Scientist: The target is a post-transcriptional regulator from Bacillales, possibly one domain of it: MGVEEISNMQFDVDIQMMCKSKAEEFRLIGYEHVTGKDIWTCVSSKYAKEGIPPLYKLANDILSLKVTSFMNFMTMSAYRGATFD

The starting binder is a nanobody, numbered sequentially rather than by an antibody scheme: EVQLVESGGGLVQPGGSLTLSCAASGFISGITVMAWYRQAPGKKRELVAGILSSGRQFYADSVKGRFTISRDNAKNSVYLQMNSLRAEDTAVYYCAALATARGPGRTPAYWGQGTLVTVSS

Predicted structure:
Amino acid sequence: MGVEEISNMQFDVDIQMMCKSKAEEFRLIGYEHVTGKDIWTCVSSKYAKEGIPPLYKLANDILSLKVTSFMNFMTMSAYRGATFD
Amino acid sequence: EVQLVESGGGLVQPGGSLTLSCAASGFISGITVMAWYRQAPGKKRELVAGILSSGRQFYADSVKGRFTISRDNAKNSVYLQMNSLRAEDTAVYYCAALATARGPGRTPAYWGQGTLVTVSS
């Protein structure tokens, strides 16, 4: 499973909608700059190695994502040279 | 402002069937998924089934082939038909709904209070 295939999944309307909803949840608890794209990047980070799961596991990965896990991912991505400032 | 009300739980024998209902009241806009979770005593809450706004359905492996989710958009309701029930299906079942936009109520996640399903001989 390549990064390109995972990136193309971000155009799936159902995935986009679930990620937007999760981002809104994080924004409501104070993380005001979180986007649906950020959520997808975090959730899908393991799929390059593990493969894309069936829809129910994908949905659960998005719906069950904890803000602490998301923030840890964003911190580690910064150390690896992910874009932001 | 949005309330999810579950119903249909009860006591049933192994091999039996139940239909759970979840009705959403209030103004609902931008719902992306409606789903059922369950939590057995001493266990973590787990996803059982869901239906996306597109109509796509998904099921946990443990219930696939036995449970069927359906939606009635006119009634803002989802249903979980549970067949061939087993003792391990005993749990409190929760309805959940997620939305993409801040509308009335302003929360992206809504949860019901739960309905108890007991499968016992």

Where does it sit?

Colleague: On a mostly helical surface, where the target's hydrophobic Met17, Met18, Leu55, Tyr56, Ala59 and Leu63 are flanked by acidic Asp12, Asp14, Glu24 and Glu25. All three binding loops, CDR1 to CDR3, take part, along with some framework. Every structure and outcome here is a model's prediction, plausible but untested by experiment.

Scientist: Is binding tighter or looser after changing the binder's tyrosine 59 to valine and proline 108 to isoleucine?

Colleague: Neither, really, by prediction, so the start remains the working design. Position 59 in CDR2 only grazes target Tyr56 either way. In CDR3, Pro108 rests against target Glu25 and Leu28, while isoleucine just brushes Glu25, suggesting that this packing matters little.

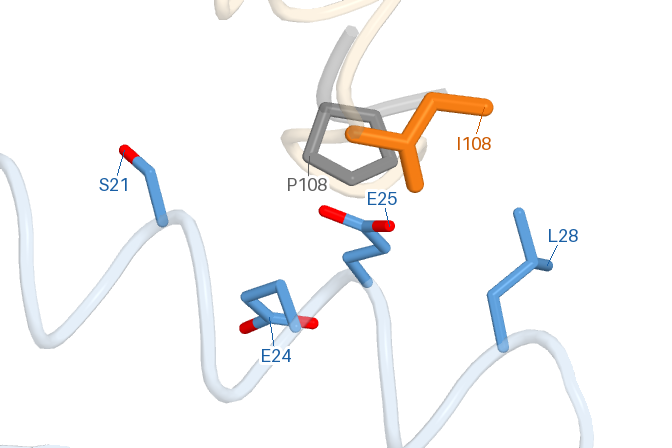
Proline 108 to isoleucine, with the old side chain gray, the new one orange, and target residues including Glu25 and Leu28 blue. In every panel, a dashed line is a polar contact in that particular model; the text goes by what most predictions agree on, which may be fewer bonds.

Scientist: What would you expect from phenylalanine 58 to valine with arginine 106 to valine?

Colleague: Weaker predicted binding. Phe58 in CDR2 lies against target Leu55, Tyr56 and Ala59, whereas Arg106 in CDR3 hardly reaches target Leu28. The candidate has no reliable pose, but valine may be too small to replace the ring.

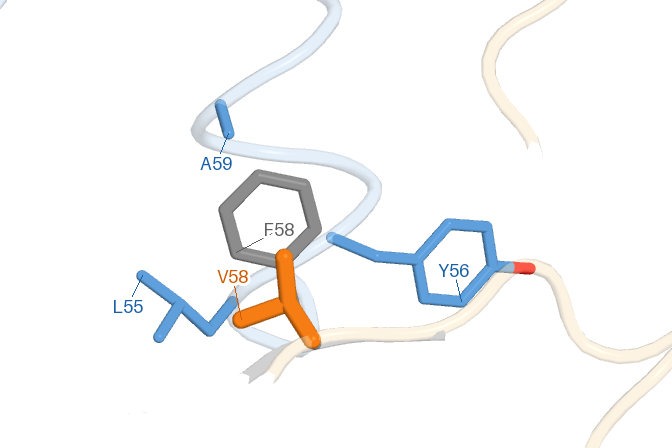
Phenylalanine 58 to valine, laid onto the earlier pose beside target Leu55, Tyr56 and Ala59.

Scientist: Is complex formation favoured or disfavoured by threonine 32 to histidine with arginine 56 to phenylalanine?

Colleague: Disfavoured in the model, which cannot place this candidate confidently. Thr32 in CDR1 touches target Met17 and hydrogen-bonds to Ser21. Arg56 in CDR2 forms salt bridges with target Asp12 and Asp14, which phenylalanine cannot do, though either replacement could be responsible.

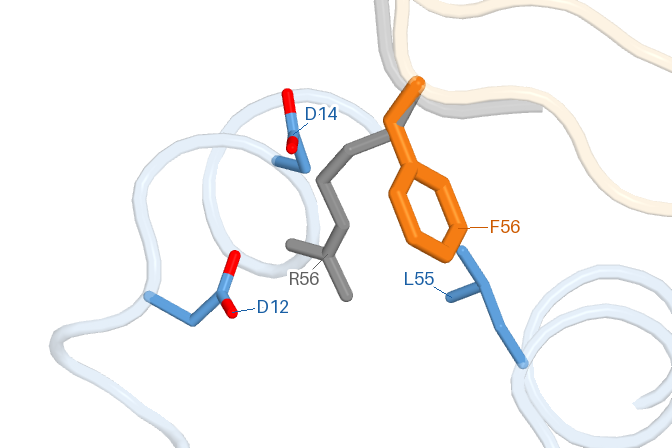
Arginine 56 to phenylalanine, laid onto the earlier pose beside target Asp12, Asp14 and Leu55.

Scientist: Would phenylalanine 58 to methionine with leucine 98 to tyrosine hurt the binder's grip?

Colleague: Yes, it is predicted to weaken binding, and no dependable pose emerges. Methionine is hydrophobic but lacks the flat face of Phe58. Tyrosine might also crowd the spot where Leu98 in CDR3 meets target Ser21 and Leu63.

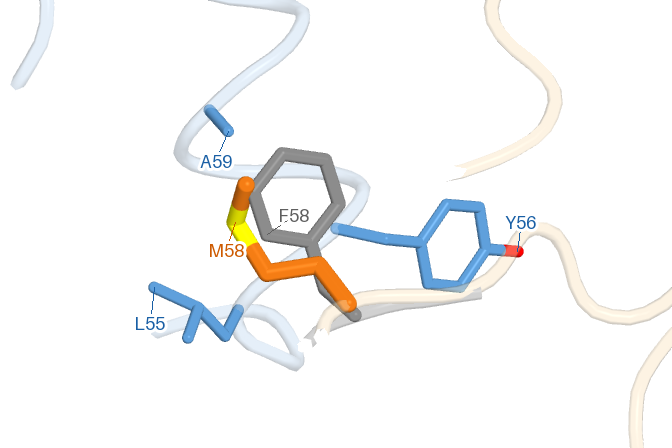
Phenylalanine 58 to methionine, overlaid on the earlier pose with target Leu55, Tyr56 and Ala59.

Scientist: Tighter or looser after threonine 32 to isoleucine and leucine 52 to lysine?

Colleague: Looser, as computed, with the binder's placement uncertain. Leu52 in CDR2 sits against target Asp14 and Met18. Lysine might suit the aspartate, but burying its charge beside methionine could be costly. Isoleucine also lacks the hydroxyl that Thr32 offers target Ser21.

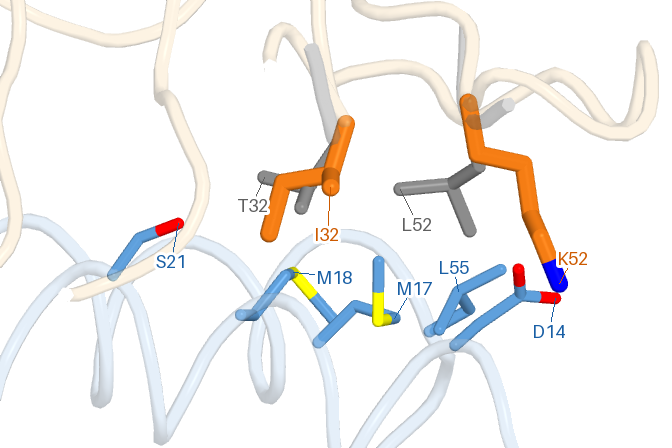
Leucine 52 to lysine and threonine 32 to isoleucine, overlaid on the earlier pose near target Asp14, Met17, Met18 and Ser21.

Scientist: What should arginine 56 to tyrosine with arginine 102 to lysine do to binding, if anything?

Colleague: Probably weaken it, according to the model, which settles on no convincing pose. Lysine keeps the charge with which Arg102 in CDR3 pairs with target Glu24. Tyrosine gives up the charge facing target Asp12 and Asp14, making it the likelier cause.

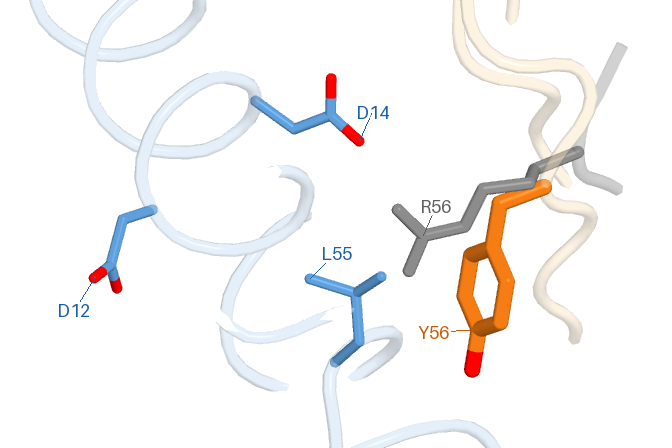
Arginine 56 to tyrosine beside target Asp12, Asp14 and Leu55.

Scientist: Do leucine 52 to phenylalanine and alanine 109 to threonine favour or disfavour the complex?

Colleague: They are predicted to favour it greatly, and this candidate becomes the working design. Phe52 keeps leucine's contacts with target Asp14 and Met18 and also reaches Leu55. In CDR3, Thr109 hydrogen-bonds to target Glu25, where alanine has no steady contact. The binder's Thr32 and Val33 now meet target Met18, and framework Tyr37 meets target Asn60, though Pro108 leaves target Leu28. Fuller hydrophobic packing and the new bond may both contribute.

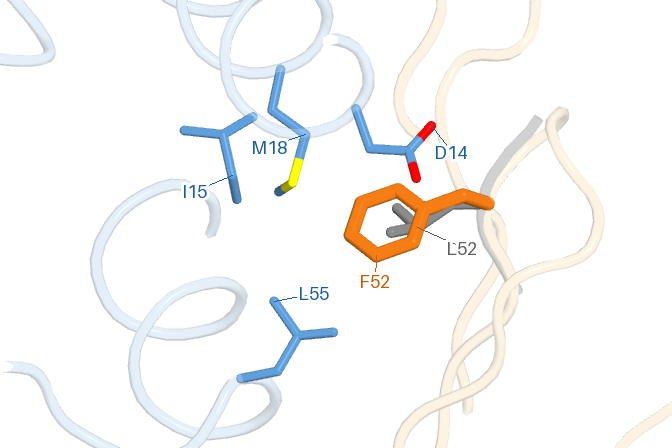
Leucine 52 to phenylalanine among target Asp14, Ile15, Met18 and Leu55.

Scientist: Would phenylalanine 58 to serine with alanine 99 to tyrosine hurt that design's grip?

Colleague: Yes, predicted binding is far weaker, with no trustworthy pose. Small, polar serine probably cannot cover target Leu55, Tyr56 and Ala59 as the ring does. Ala99 in CDR3 bonds to target Ser21 through its backbone, a close approach that bulky tyrosine might disturb.

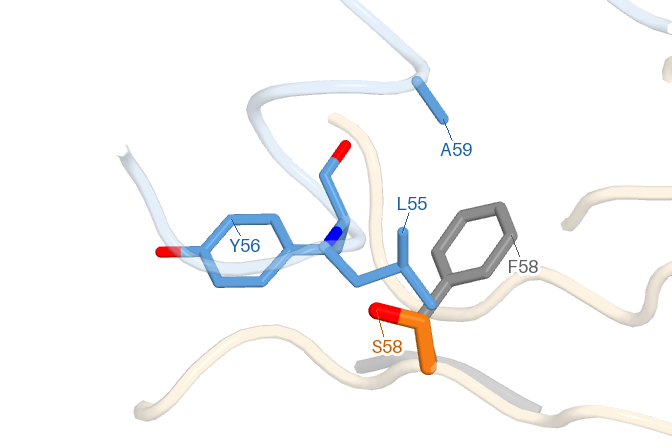
Phenylalanine 58 to serine beside target Leu55, Tyr56 and Ala59.

Scientist: Tighter or looser after phenylalanine 52 to tyrosine and arginine 56 to tyrosine?

Colleague: Far looser in the prediction, and the pose is unresolved. Position 56 again loses the charge for its salt bridges, while position 52 would bring a hydroxyl toward the target's hydrophobic Met18 and Leu55. Their separate costs are unknown.

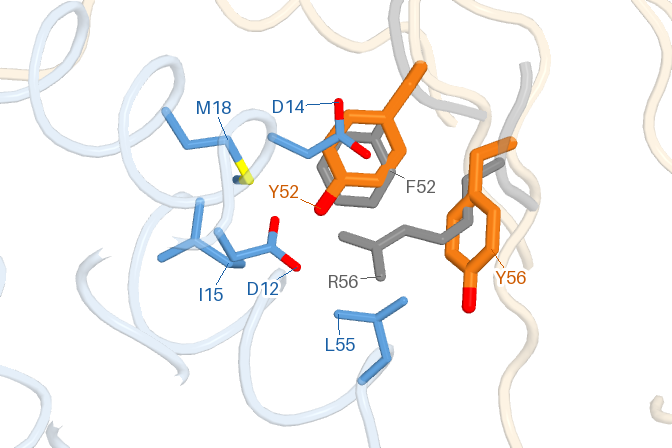
Phenylalanine 52 to tyrosine and arginine 56 to tyrosine, laid onto the earlier pose near target Asp12, Asp14, Met18 and Leu55.

Scientist: What do you expect of arginine 56 to histidine with threonine 109 to alanine?

Colleague: Much weaker modelled binding. His56 hydrogen-bonds to target Asp14 but loses arginine's salt bridges and its contact with target Leu55, plausibly because it is shorter and mostly neutral. Ala109 touches target Glu25 without threonine's hydrogen bond, and Thr32 slips off target Met18.

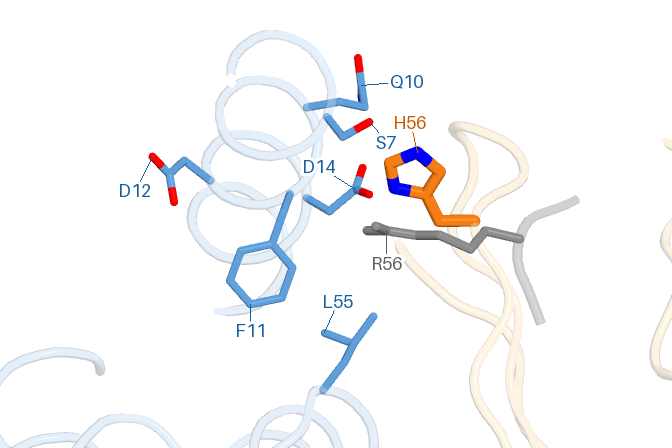
Arginine 56 to histidine with target residues including Asp12, Asp14 and Leu55.

Scientist: Is the complex favoured or disfavoured by phenylalanine 52 to alanine with threonine 109 to asparagine?

Colleague: Strongly disfavoured, by prediction. Ala52 still meets target Asp14 but no longer Met18 or Leu55, and Asn109 only skims target Glu25. The binder's Thr32 and Leu98 also lose target Met18, and Ala99 loses its bond to target Ser21. The ring may support the packing around it, although both replacements could matter.

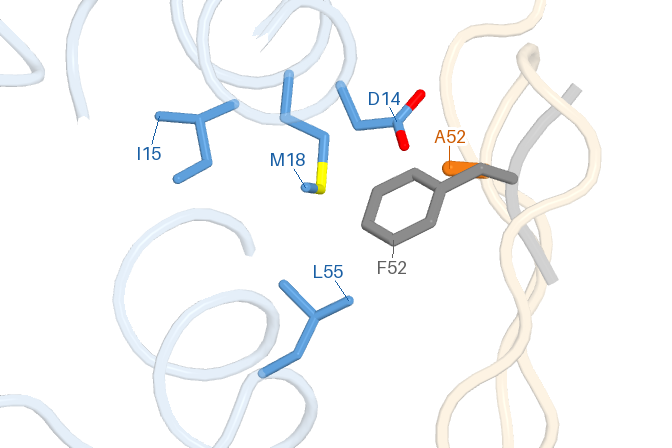
Phenylalanine 52 to alanine among target Asp14, Ile15, Met18 and Leu55.

Scientist: Would serine 54 to histidine with leucine 98 to methionine hurt the grip?

Colleague: No, binding is expected to hold about steady, and the working design stays. In CDR2, His54 gives up serine's hydrogen bond to target Asp14. Met98 keeps leucine's contacts with target Met18, Ser21 and Leu63 and adds Lys22. Both changes may be mild, or they may cancel.

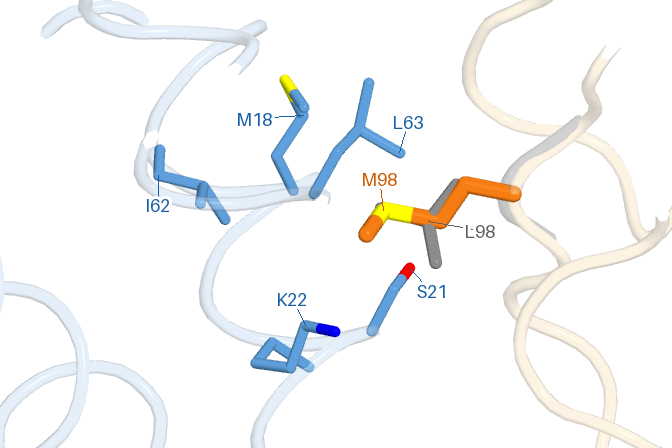
Leucine 98 to methionine near target Met18, Ser21, Lys22 and Leu63.

Scientist: Tighter or looser after threonine 32 to histidine and glutamine 57 to tryptophan?

Colleague: Looser, the model says. His32 retains target Met17 and the bond to Ser21 but loses Met18, so its ring may fit less well. Position 57 in CDR2 scarcely touches target Leu55 before or after. Elsewhere, Pro108 gains target Ser21 while Tyr37 loses target Asn60.

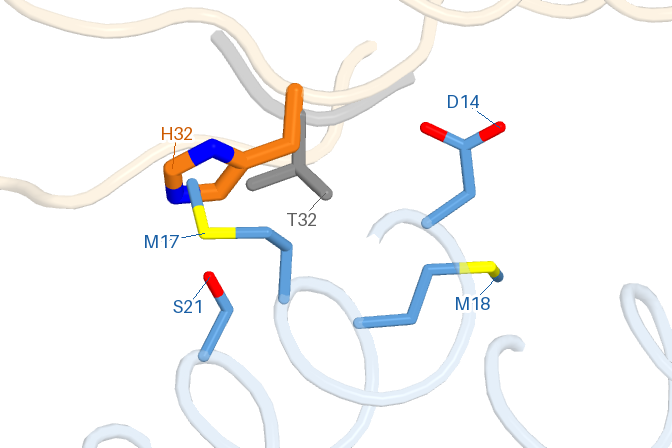
Threonine 32 to histidine beside target Met17, Met18 and Ser21.

Scientist: What would phenylalanine 58 to tyrosine with tyrosine 59 to leucine do to binding?

Colleague: Probably weaken it, going by the prediction. The local contacts don't explain why: Tyr58 still covers target Leu55, Tyr56 and Ala59, and position 59 remains marginal. Farther off, Thr32 loses target Met18 and its bond to Ser21, which the binder's Pro108 now touches, so the binder may shift.

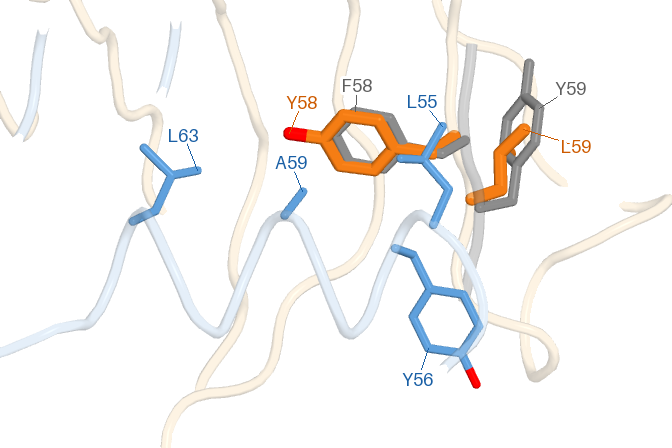
Phenylalanine 58 to tyrosine and tyrosine 59 to leucine near target Leu55, Tyr56, Ala59 and Leu63.

Scientist: Do threonine 32 to isoleucine and proline 108 to arginine favour or disfavour the complex?

Colleague: They favour it in the model, and both join the working design. Ile32 keeps target Met17 and Met18 and trades the hydrogen bond to Ser21 for packing. Arg108 lies against target Leu28, where proline meets Glu25. The binder's Thr107 gains target Ser21 and a hydrogen bond to Glu24, and Arg56 adds packing against target Asp14, though Ala99 loses its backbone bond. A nonpolar residue plausibly suits the methionines, but the altered CDR3 contacts may count as much.

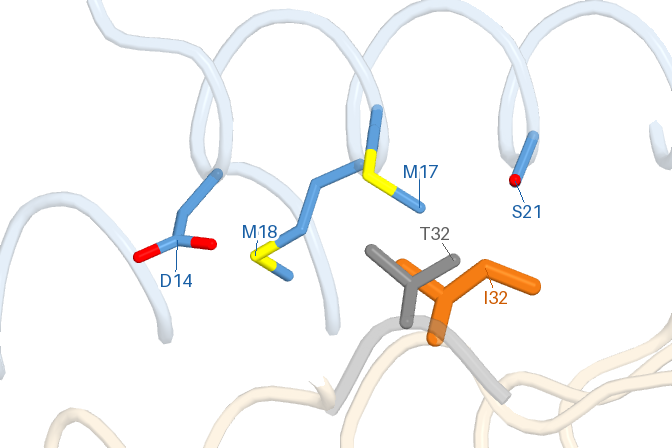
Threonine 32 to isoleucine beside target Met17, Met18 and Ser21.

Scientist: Would isoleucine 32 to valine with threonine 107 to lysine hurt the grip?

Colleague: No, it is predicted to improve it, and both are carried forward. Val32 holds both target methionines but releases Ser21. Lys107 in CDR3 gives up threonine's contacts with target Ser21 and Glu24 and merely brushes Leu28. The backbones of the binder's Ala99 and Ala101 now hydrogen-bond to target Ser21, and Ala101 meets target Lys20. Clearing side chains from that serine may let the loop settle against it.

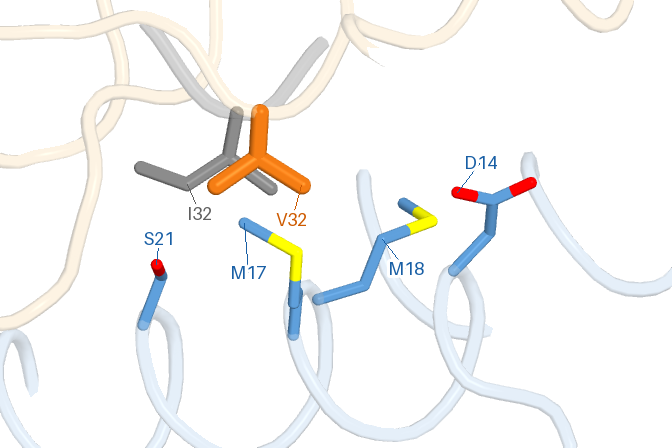
Isoleucine 32 to valine beside target Met17, Met18 and Ser21.

Scientist: Which design is best overall?

Colleague: That candidate, with a confidently modelled interface and far better predicted binding than the start: EVQLVESGGGLVQPGGSLTLSCAASGFISGIVVMAWYRQAPGKKRELVAGIFSSGRQFYADSVKGRFTISRDNAKNSVYLQMNSLRAEDTAVYYCAALATARGPGRKRTYWGQGTLVTVSS

It carries threonine 32 to valine, leucine 52 to phenylalanine, threonine 107 to lysine, proline 108 to arginine and alanine 109 to threonine.

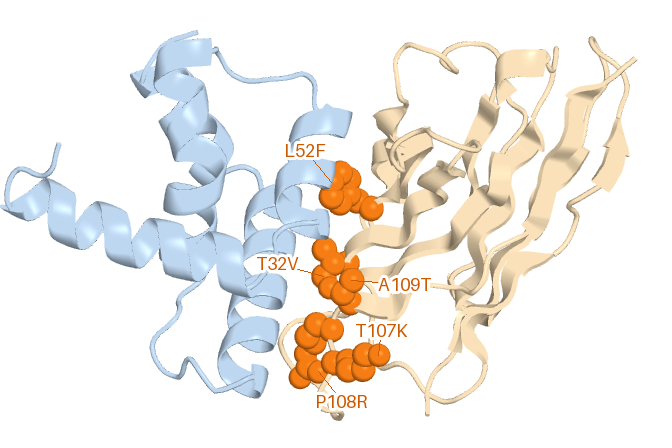
The whole final complex, with the target pale blue, the binder pale orange and side chains that differ from the start as orange spheres.

Scientist: What does this target want from a binder?

Colleague: The predictions favour a hydrophobic centre with polar partners around it, though paired replacements leave individual credit uncertain. The centre uses phenylalanine at 52 against target Met18 and Leu55, phenylalanine at 58 over target Leu55, Tyr56 and Ala59, and compact, nonpolar valine at 32 on the target's methionines. Leucine, or perhaps methionine, suits 98, while framework Tyr37, Leu47 and Asp61 cover target Tyr56 and Asn60 between them.

Around that, they favour Arg56 pairing with target Asp12 and Asp14, Thr109 bonding to target Glu25, and room for the CDR3 backbone at target Ser21. In the final design, Arg108 also forms a salt bridge with target Glu24. They argue against neutral replacements at 56, small or charged residues at 52, histidine at 32, and giving up either phenylalanine, even for tyrosine.